# Changing side chains in a minibinder for a cohesin domain

The starting design is a helical minibinder of 78 residues, modelled against a cohesin domain-containing protein.

Target: MRPVRVTVTGVDVSAPIPIDQYLNPTNVGLGVDILTGTATYTVEHTFDDVFDENFNPATATWFPHPTLQGQVADADGNYAFPPTAVRLNVTVSSGGDVRLNLIQAGAID

Starting design: SDEYNLADLRRTLQKYKENPEFYDSEQYYEQALEMIEADIEKVGKKYGKDSELYKQFVEVYDEWKAFYEEWKAKKANQ

Predicted complex (target, then binder):
């Protein structure tokens, strides 16, 4: 499966990245790069149903990743459980461009 | 550029002011102030402490600090 990449410029949140909850075992690989400037970021996840007609990422419940929170440098991590979606939240920026790389292993049949 | 970085810090504070329930963590403010302190040091070495840009970064720091104190006061009353 090809990685999903999102880039956040300045203080903002990325669009939610839906996680394929049918892959077994679940392992979502995460890599975050600060491409320019300085920034503080947190990778966040939700268990709210992103396909619900009433889903709104602004009011959904988001939890910080246990280690990829309040980070100020390039870092990596994973989820060993299947959240519904993941996003990148850049909370402070001084010229920052931050890129989240998300890799979910696909079944090779 | 340092001018772009200054503008980014101002835009960030505006987002915090407009979305206080979203940016609702003491850690966010503390990290912002640390980042601006580093920027002030960098700009001071690069342009001198008499430069307009240095004064503007110090002003941004003071604005962030003032808003953080307001935010803390609101949290204490919740």

All structures and outcomes here are computed, not measured, with each change judged by how a model rates the predicted interface.

The binder sits on strands and loops rich in threonine, serine, valine and glycine. Its first helix runs past the target's Val11 and the stretch from Thr91 to Gly95. The following loop meets the target's Val11, Val13 and Asn89, and the second helix lies across Thr38 to Thr40 and Val92 to Ser94. Each mutant is made from the working design, the best so far, and compared with it.

## Arginine in place of Ala32, isoleucine in place of Met35

Both positions lie in the binder's second helix. Ala32 rests on the target's Val92, while Met35 spreads across Thr38, Ala39, Val92, Ser93 and Ser94. Together the changes are a large predicted loss for binding, and the mutant has no reliable docked position. Arginine may crowd Val92, or the shorter, branched isoleucine may cover less surface; the pair cannot tell us which matters.

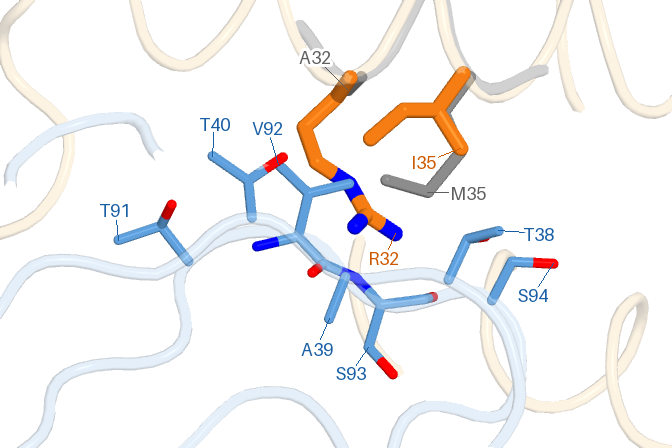
Arg32 and Ile35 overlaid on the earlier pose near Thr38, Ala39 and Val92 to Ser94, with old side chains gray, new ones orange and target residues blue. Each close-up shows one of several predicted models, with close polar atoms joined by dashes; only those that persist from model to model count as bonds in the text.

## Glutamate in place of Asp8

Asp8, in the binder's first helix, packs against the target's Ser93 and hydrogen bonds to both that residue and the backbone of Gly95. The glutamate mutant shows greatly reduced predicted binding and cannot be placed with confidence. The charge is unchanged, so the extra methylene probably carries the carboxylate past its partners.

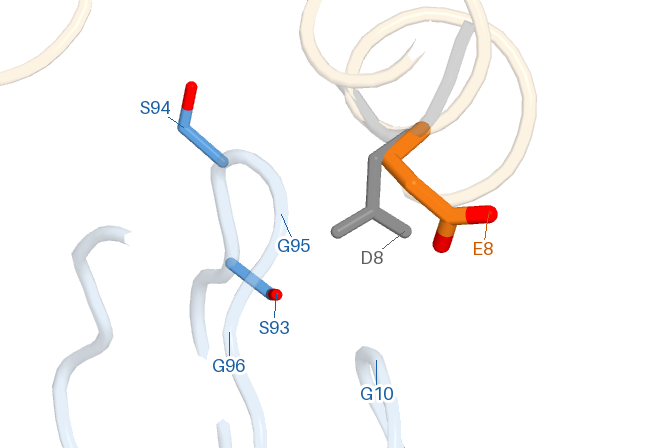
Glu8 overlaid on the earlier pose, near the target's Ser93, Ser94 and Gly95.

## Glutamine in place of Asn5

The binder's Asn5, one helical turn earlier, lies against the target's Ser94. This mutant is expected to lose affinity, and its pose is uncertain. Glutamine keeps the amide but lengthens the side chain, which may suit this close approach less well.

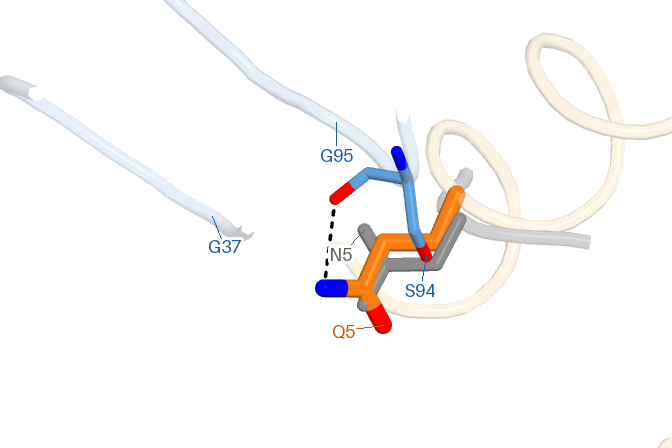
Gln5 with the target's Gly37, Ser94 and Gly95.

## Tyrosine in place of Asn5

Here an aromatic ring replaces the small amide beside the target's Ser94. By the model's account, this is a heavy loss for binding. No dependable pose emerges, perhaps because the ring cannot fit where asparagine does.

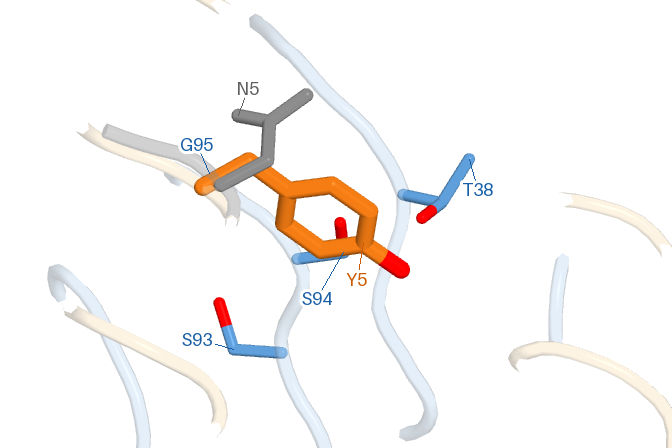
Tyr5 overlaid on the earlier pose, near the target's Thr38 and Ser93 to Gly95.

## Isoleucine in place of Tyr23

Tyr23, in the loop between the binder's first two helices, leans on the target's Val11. The isoleucine mutant shows much weaker predicted binding, with no settled placement. Isoleucine is a reasonable partner for valine, so hydrophobicity alone seems insufficient.

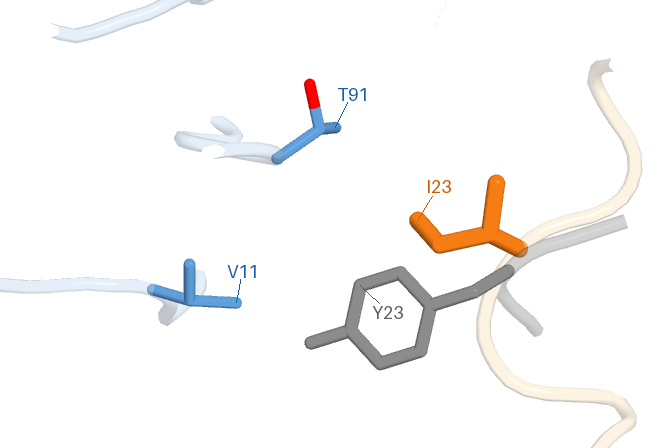
Ile23 overlaid on the earlier pose, near the target's Val11 and Thr91.

## Lysine in place of Tyr23

Lysine offers the target's Val11 a flexible, positively charged chain instead of a ring. The mutant is predicted to lose much of its affinity and does not dock convincingly. Lysine has reach, but probably lacks the broad, rigid face that covers the valine.

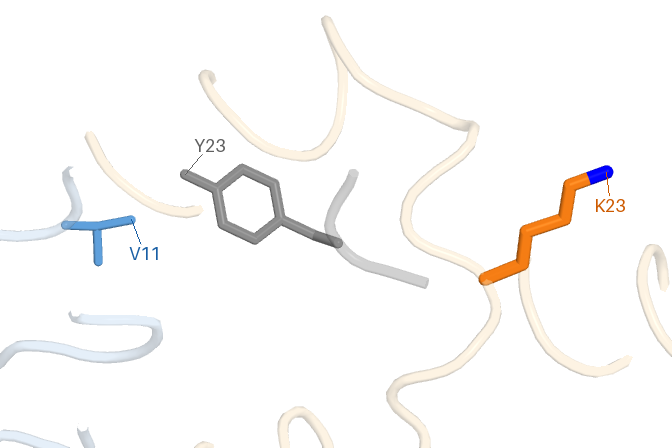
Lys23 overlaid on the earlier pose, beside the target's Val11.

## Methionine in place of Gln31

Gln31, in the binder's second helix, touches the target's Thr40 and hydrogen bonds to the backbone of Gly70. Methionine is a major computed loss for binding, leaving the pose in doubt. Although similar in length, it has no amide to donate a hydrogen bond, which may explain the result.

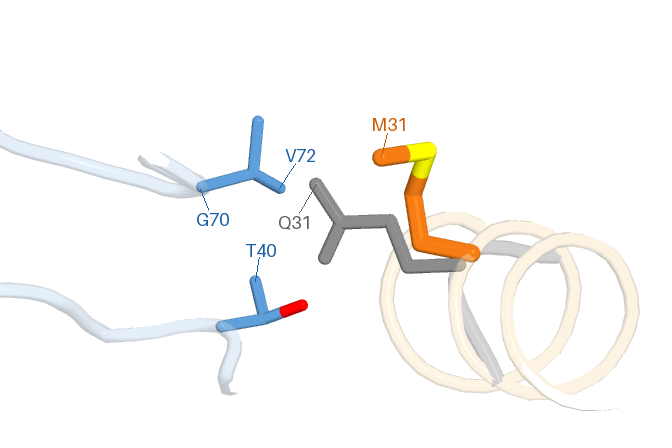
Met31 overlaid on the earlier pose, near the target's Thr40, Gly70 and Val72.

## Arginine in place of Tyr23

This change exchanges the ring on the target's Val11 for a long chain with a flat, charged tip. The mutant shows sharply reduced predicted binding and no trustworthy pose. Taken with isoleucine and lysine, it suggests that the aromatic ring matters, whether for covering Val11 or for shaping the binder's loop.

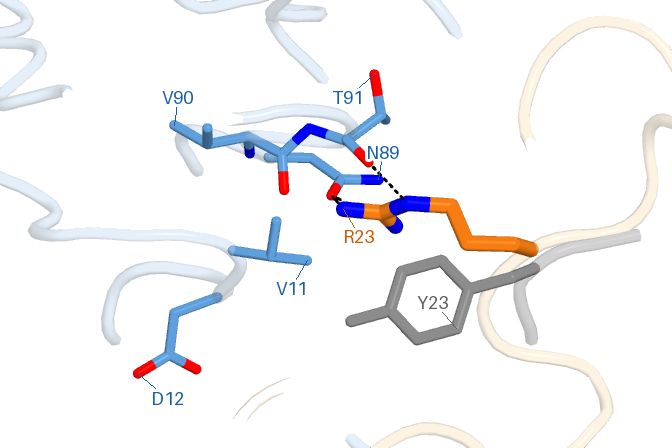
Arg23 with the target's Val11, Asp12, Asn89 and Thr91.

## Glutamine in place of Asp39

Asp39, in the binder's second helix, hydrogen bonds to the target's Ser94. The glutamine mutant is expected to lose considerable affinity, and its position is unresolved. A short carboxylate is a good acceptor for a serine hydroxyl, and a longer, neutral amide may not reproduce that bond.

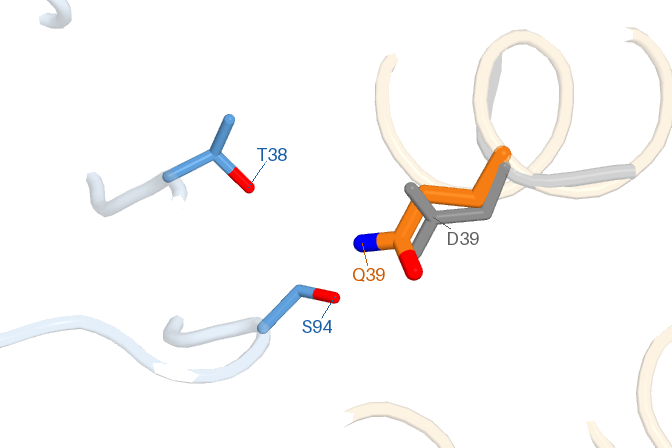
Gln39 overlaid on the earlier pose, near the target's Thr38 and Ser94.

## Phenylalanine in place of Tyr16

Tyr16, in the binder's first helix, hydrogen bonds to the backbone of the target's Thr91. Removing its hydroxyl is a large loss for binding in the model, which finds no secure placement. Because the ring remains, the missing hydrogen bond is the likely cause.

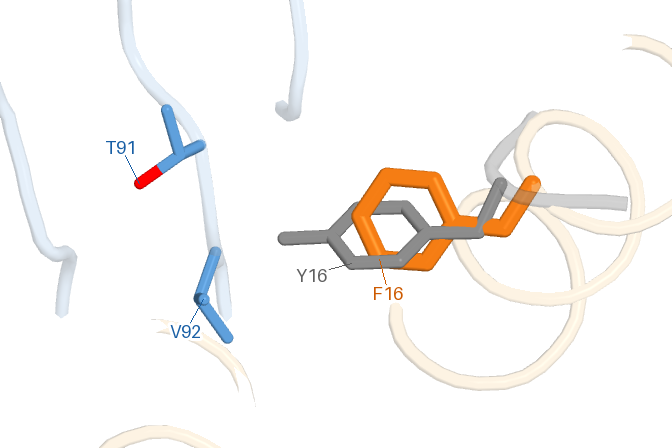
Phe16 overlaid on the earlier pose, near the target's Thr91 and Val92.

## Threonine in place of Asn5

Threonine puts a small, branched polar group where the binder's asparagine meets the target's Ser94. The mutant shows far poorer predicted binding and an unreliable pose. Longer, bulkier and branched replacements all fare worse, so asparagine's particular shape and polarity seem to matter.

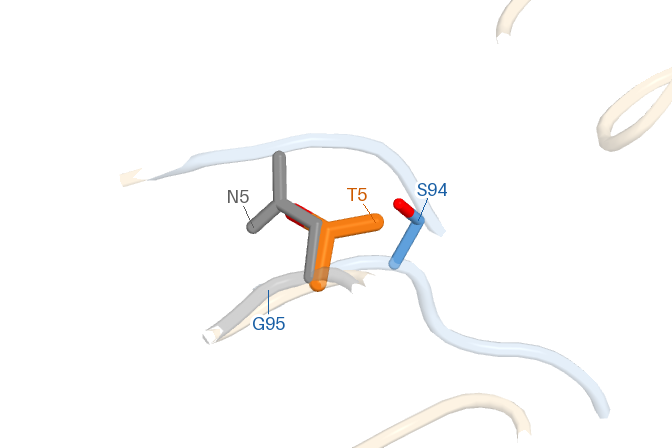
Thr5 overlaid on the earlier pose, near the target's Ser94 and Gly95.

## Aspartate in place of Asn19

Asn19 sits in the loop after the binder's first helix and makes no consistent contact with the target. The mutant is predicted to gain substantial affinity, and it becomes the working design. Asp19 makes no lasting contact either, so contacts do not explain the gain. It might steady the loop that presents Phe22 and Tyr23, but this is conjecture.

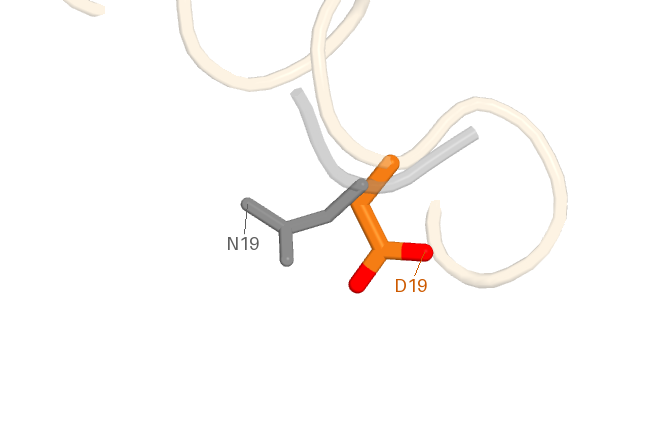
Asp19 in place of Asn19, with no target residue near enough to draw.

## Phenylalanine in place of Met35

The binder's Met35 covers the target's Thr38, Ala39 and Val92 to Ser94. On its own, phenylalanine is a steep predicted loss for binding, without a credible docked arrangement. A rigid ring may be harder to accommodate than flexible methionine in these surroundings.

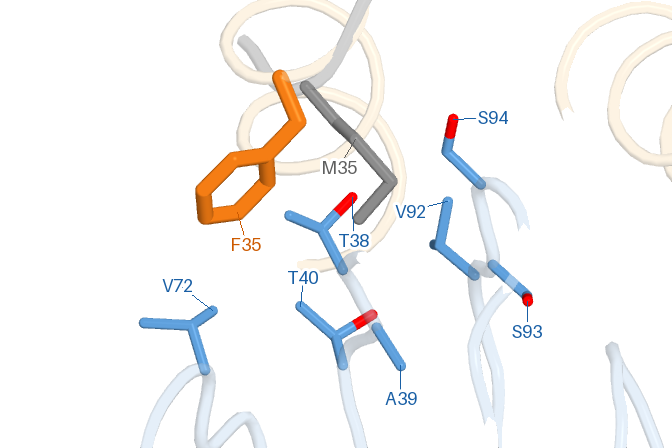
Phe35 overlaid on the earlier pose, among the target's Thr38, Ala39, Val72 and Val92.

## Tyrosine in place of Phe22

Phe22, in the binder's loop, nestles against the target's Val13 and Asn89. The tyrosine mutant shows a severe drop in predicted binding and cannot be positioned reliably. The added hydroxyl may crowd the site or be buried without a partner.

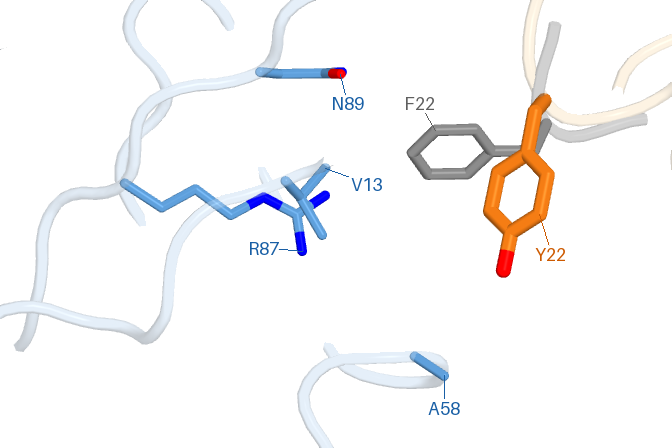
Tyr22 overlaid on the earlier pose, near the target's Val13, Arg87 and Asn89.

## Phenylalanine in place of Met35, threonine in place of Ile36

This mutant replaces the methionine lying over the target's Thr38, Ala39 and Val92 to Ser94, along with its neighbor Ile36, which has no regular target contact. It is expected to gain affinity, and both changes join Asp19 in the working design.

Phe35 keeps Thr38, Ala39 and Val92, gives up the serines and reaches Val72. The binder's Tyr23 now touches the target's Thr91, and its Tyr28 touches Thr40. Binder Gln27 takes over from Gln31 in bonding to the Gly70 backbone, while Ala32 loses contact with Val92.

Thr36 stays off the target, yet it is the only difference from the preceding Phe35 mutant. The smaller residue may let the helix settle so that the ring fits. Its effect without Phe35 is untested.

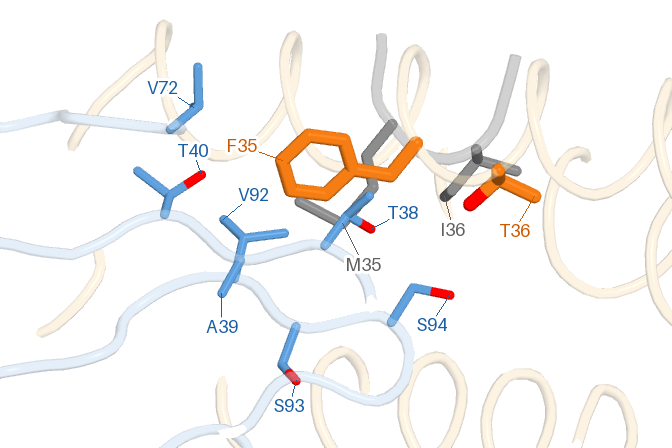
Phe35 and Thr36 with the target's Thr38, Ala39, Val72 and Val92.

## Asparagine in place of Tyr16, tyrosine in place of Gln27

The binder's Tyr16 now both packs against the target's Thr91 and bonds to its backbone, while Gln27 bonds to the backbone of Gly70. In the prediction, the pair is a major loss for binding, with no firm pose. Asparagine is probably too short and tyrosine may be too bulky to preserve the respective bonds, but their effects cannot be separated.

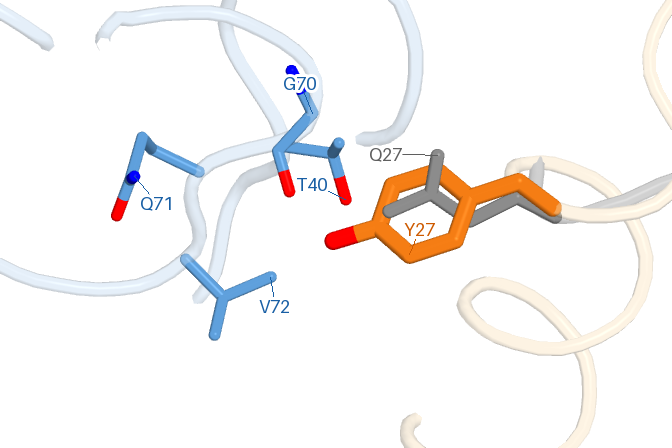
Tyr27 overlaid on the earlier pose, near the target's Thr40, Gly70 and Val72.

## Proline in place of Asp8, isoleucine in place of Phe35

The binder's Asp8 packs and hydrogen bonds at the target's Ser93 and Gly95, and Phe35 covers Thr38, Ala39, Val72 and Val92. The mutant shows much lower computed binding, and its docking is uncertain. Proline removes the carboxylate and tends to disrupt helices, while isoleucine offers less surface than the ring. Either could be responsible.

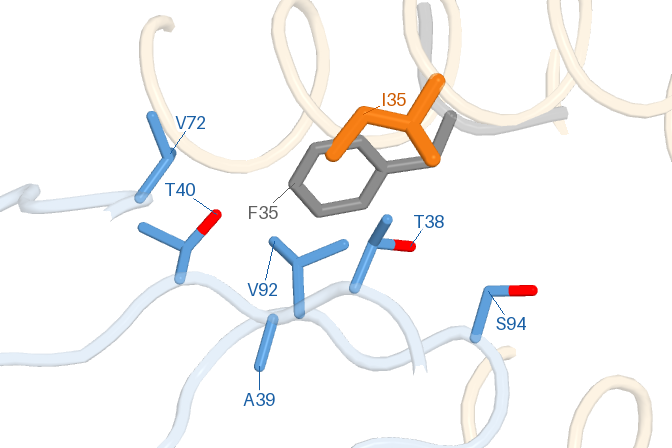
Ile35 overlaid on the earlier pose, near the target's Thr38, Ala39, Val72 and Val92.

## Leucine in place of Lys65

Lys65 lies in the binder's third helix, without sustained target contact. The mutant is predicted to gain affinity, and Leu65 is carried into the working design. Leucine also stays clear of the target, leaving the gain unexplained by contacts. Better packing within the binder is one possibility.

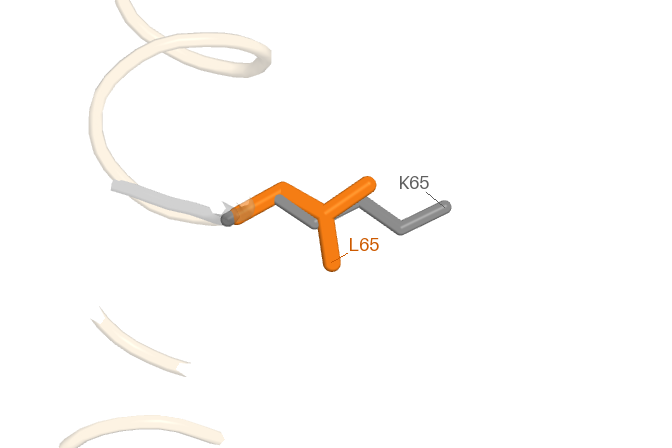
Leu65 in place of Lys65, with no target residue near enough to draw.

## Phenylalanine in place of Arg11, tyrosine in place of Phe35

Arg11, in the binder's first helix, has no persistent target contact, whereas Phe35 rests on the target's Thr38, Ala39, Val72 and Val92. The model treats this pair as a large loss for binding and gives no dependable pose. A hydroxyl may sit poorly against this largely nonpolar patch, though the change at position 11 could also contribute.

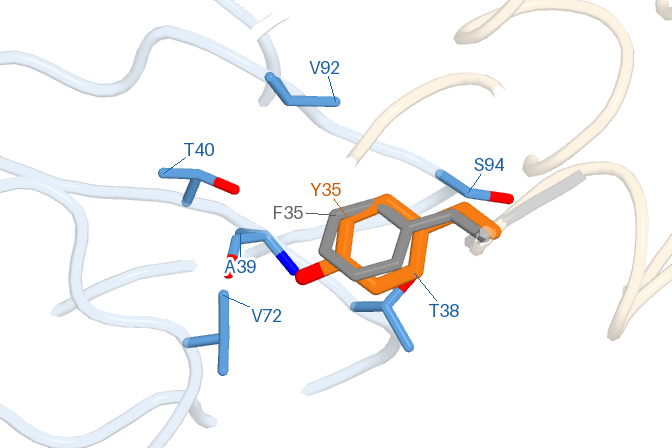
Tyr35 overlaid on the earlier pose, near the target's Thr38, Ala39, Val72 and Val92.

## What the target asks of a binder

The best design carries Asp19, Phe35, Thr36 and Leu65. Its predicted binding is far better than that of the start, and its interface is modelled with confidence.

Final design: SDEYNLADLRRTLQKYKEDPEFYDSEQYYEQALEFTEADIEKVGKKYGKDSELYKQFVEVYDEWLAFYEEWKAKKANQ

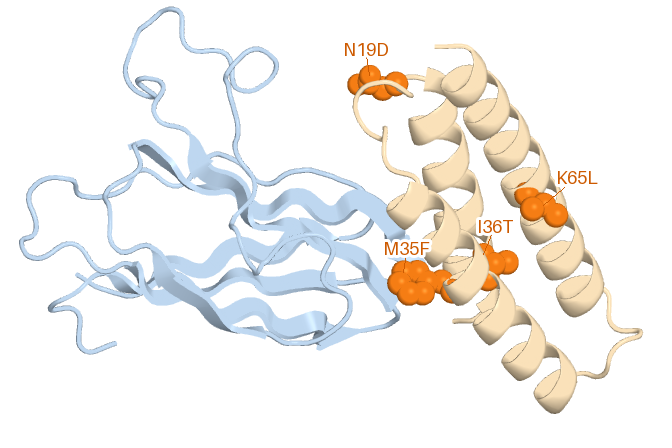
The final complex, with the target pale blue, the binder pale orange and side chains that differ from the start as orange spheres.

The predictions favor short polar side chains along the target's Ser93 to Gly95: Asn5 for close packing, and Asp8 and Asp39 for hydrogen bonds. They also favor donors that reach the target's backbone, with Tyr16 bonding to Thr91 and Gln27 to Gly70. Binder Gln31 ends up bonding to Thr40.

Over the target's valines, the predictions favor aromatic rings: Phe22 on Val13, Tyr23 on Val11, and Phe35 between Val72 and Val92, the last only when accompanied by Thr36. The untested Tyr28 also lies on Val92 and the nearby threonines.

The predictions argue against lengthening the short polar residues, removing hydrogen bonding groups, adding a hydroxyl to Phe22 or replacing the ring of Tyr23. Even conservative changes at these contacts are costly in the model, while every favored mutant includes a change at a position with no steady target contact.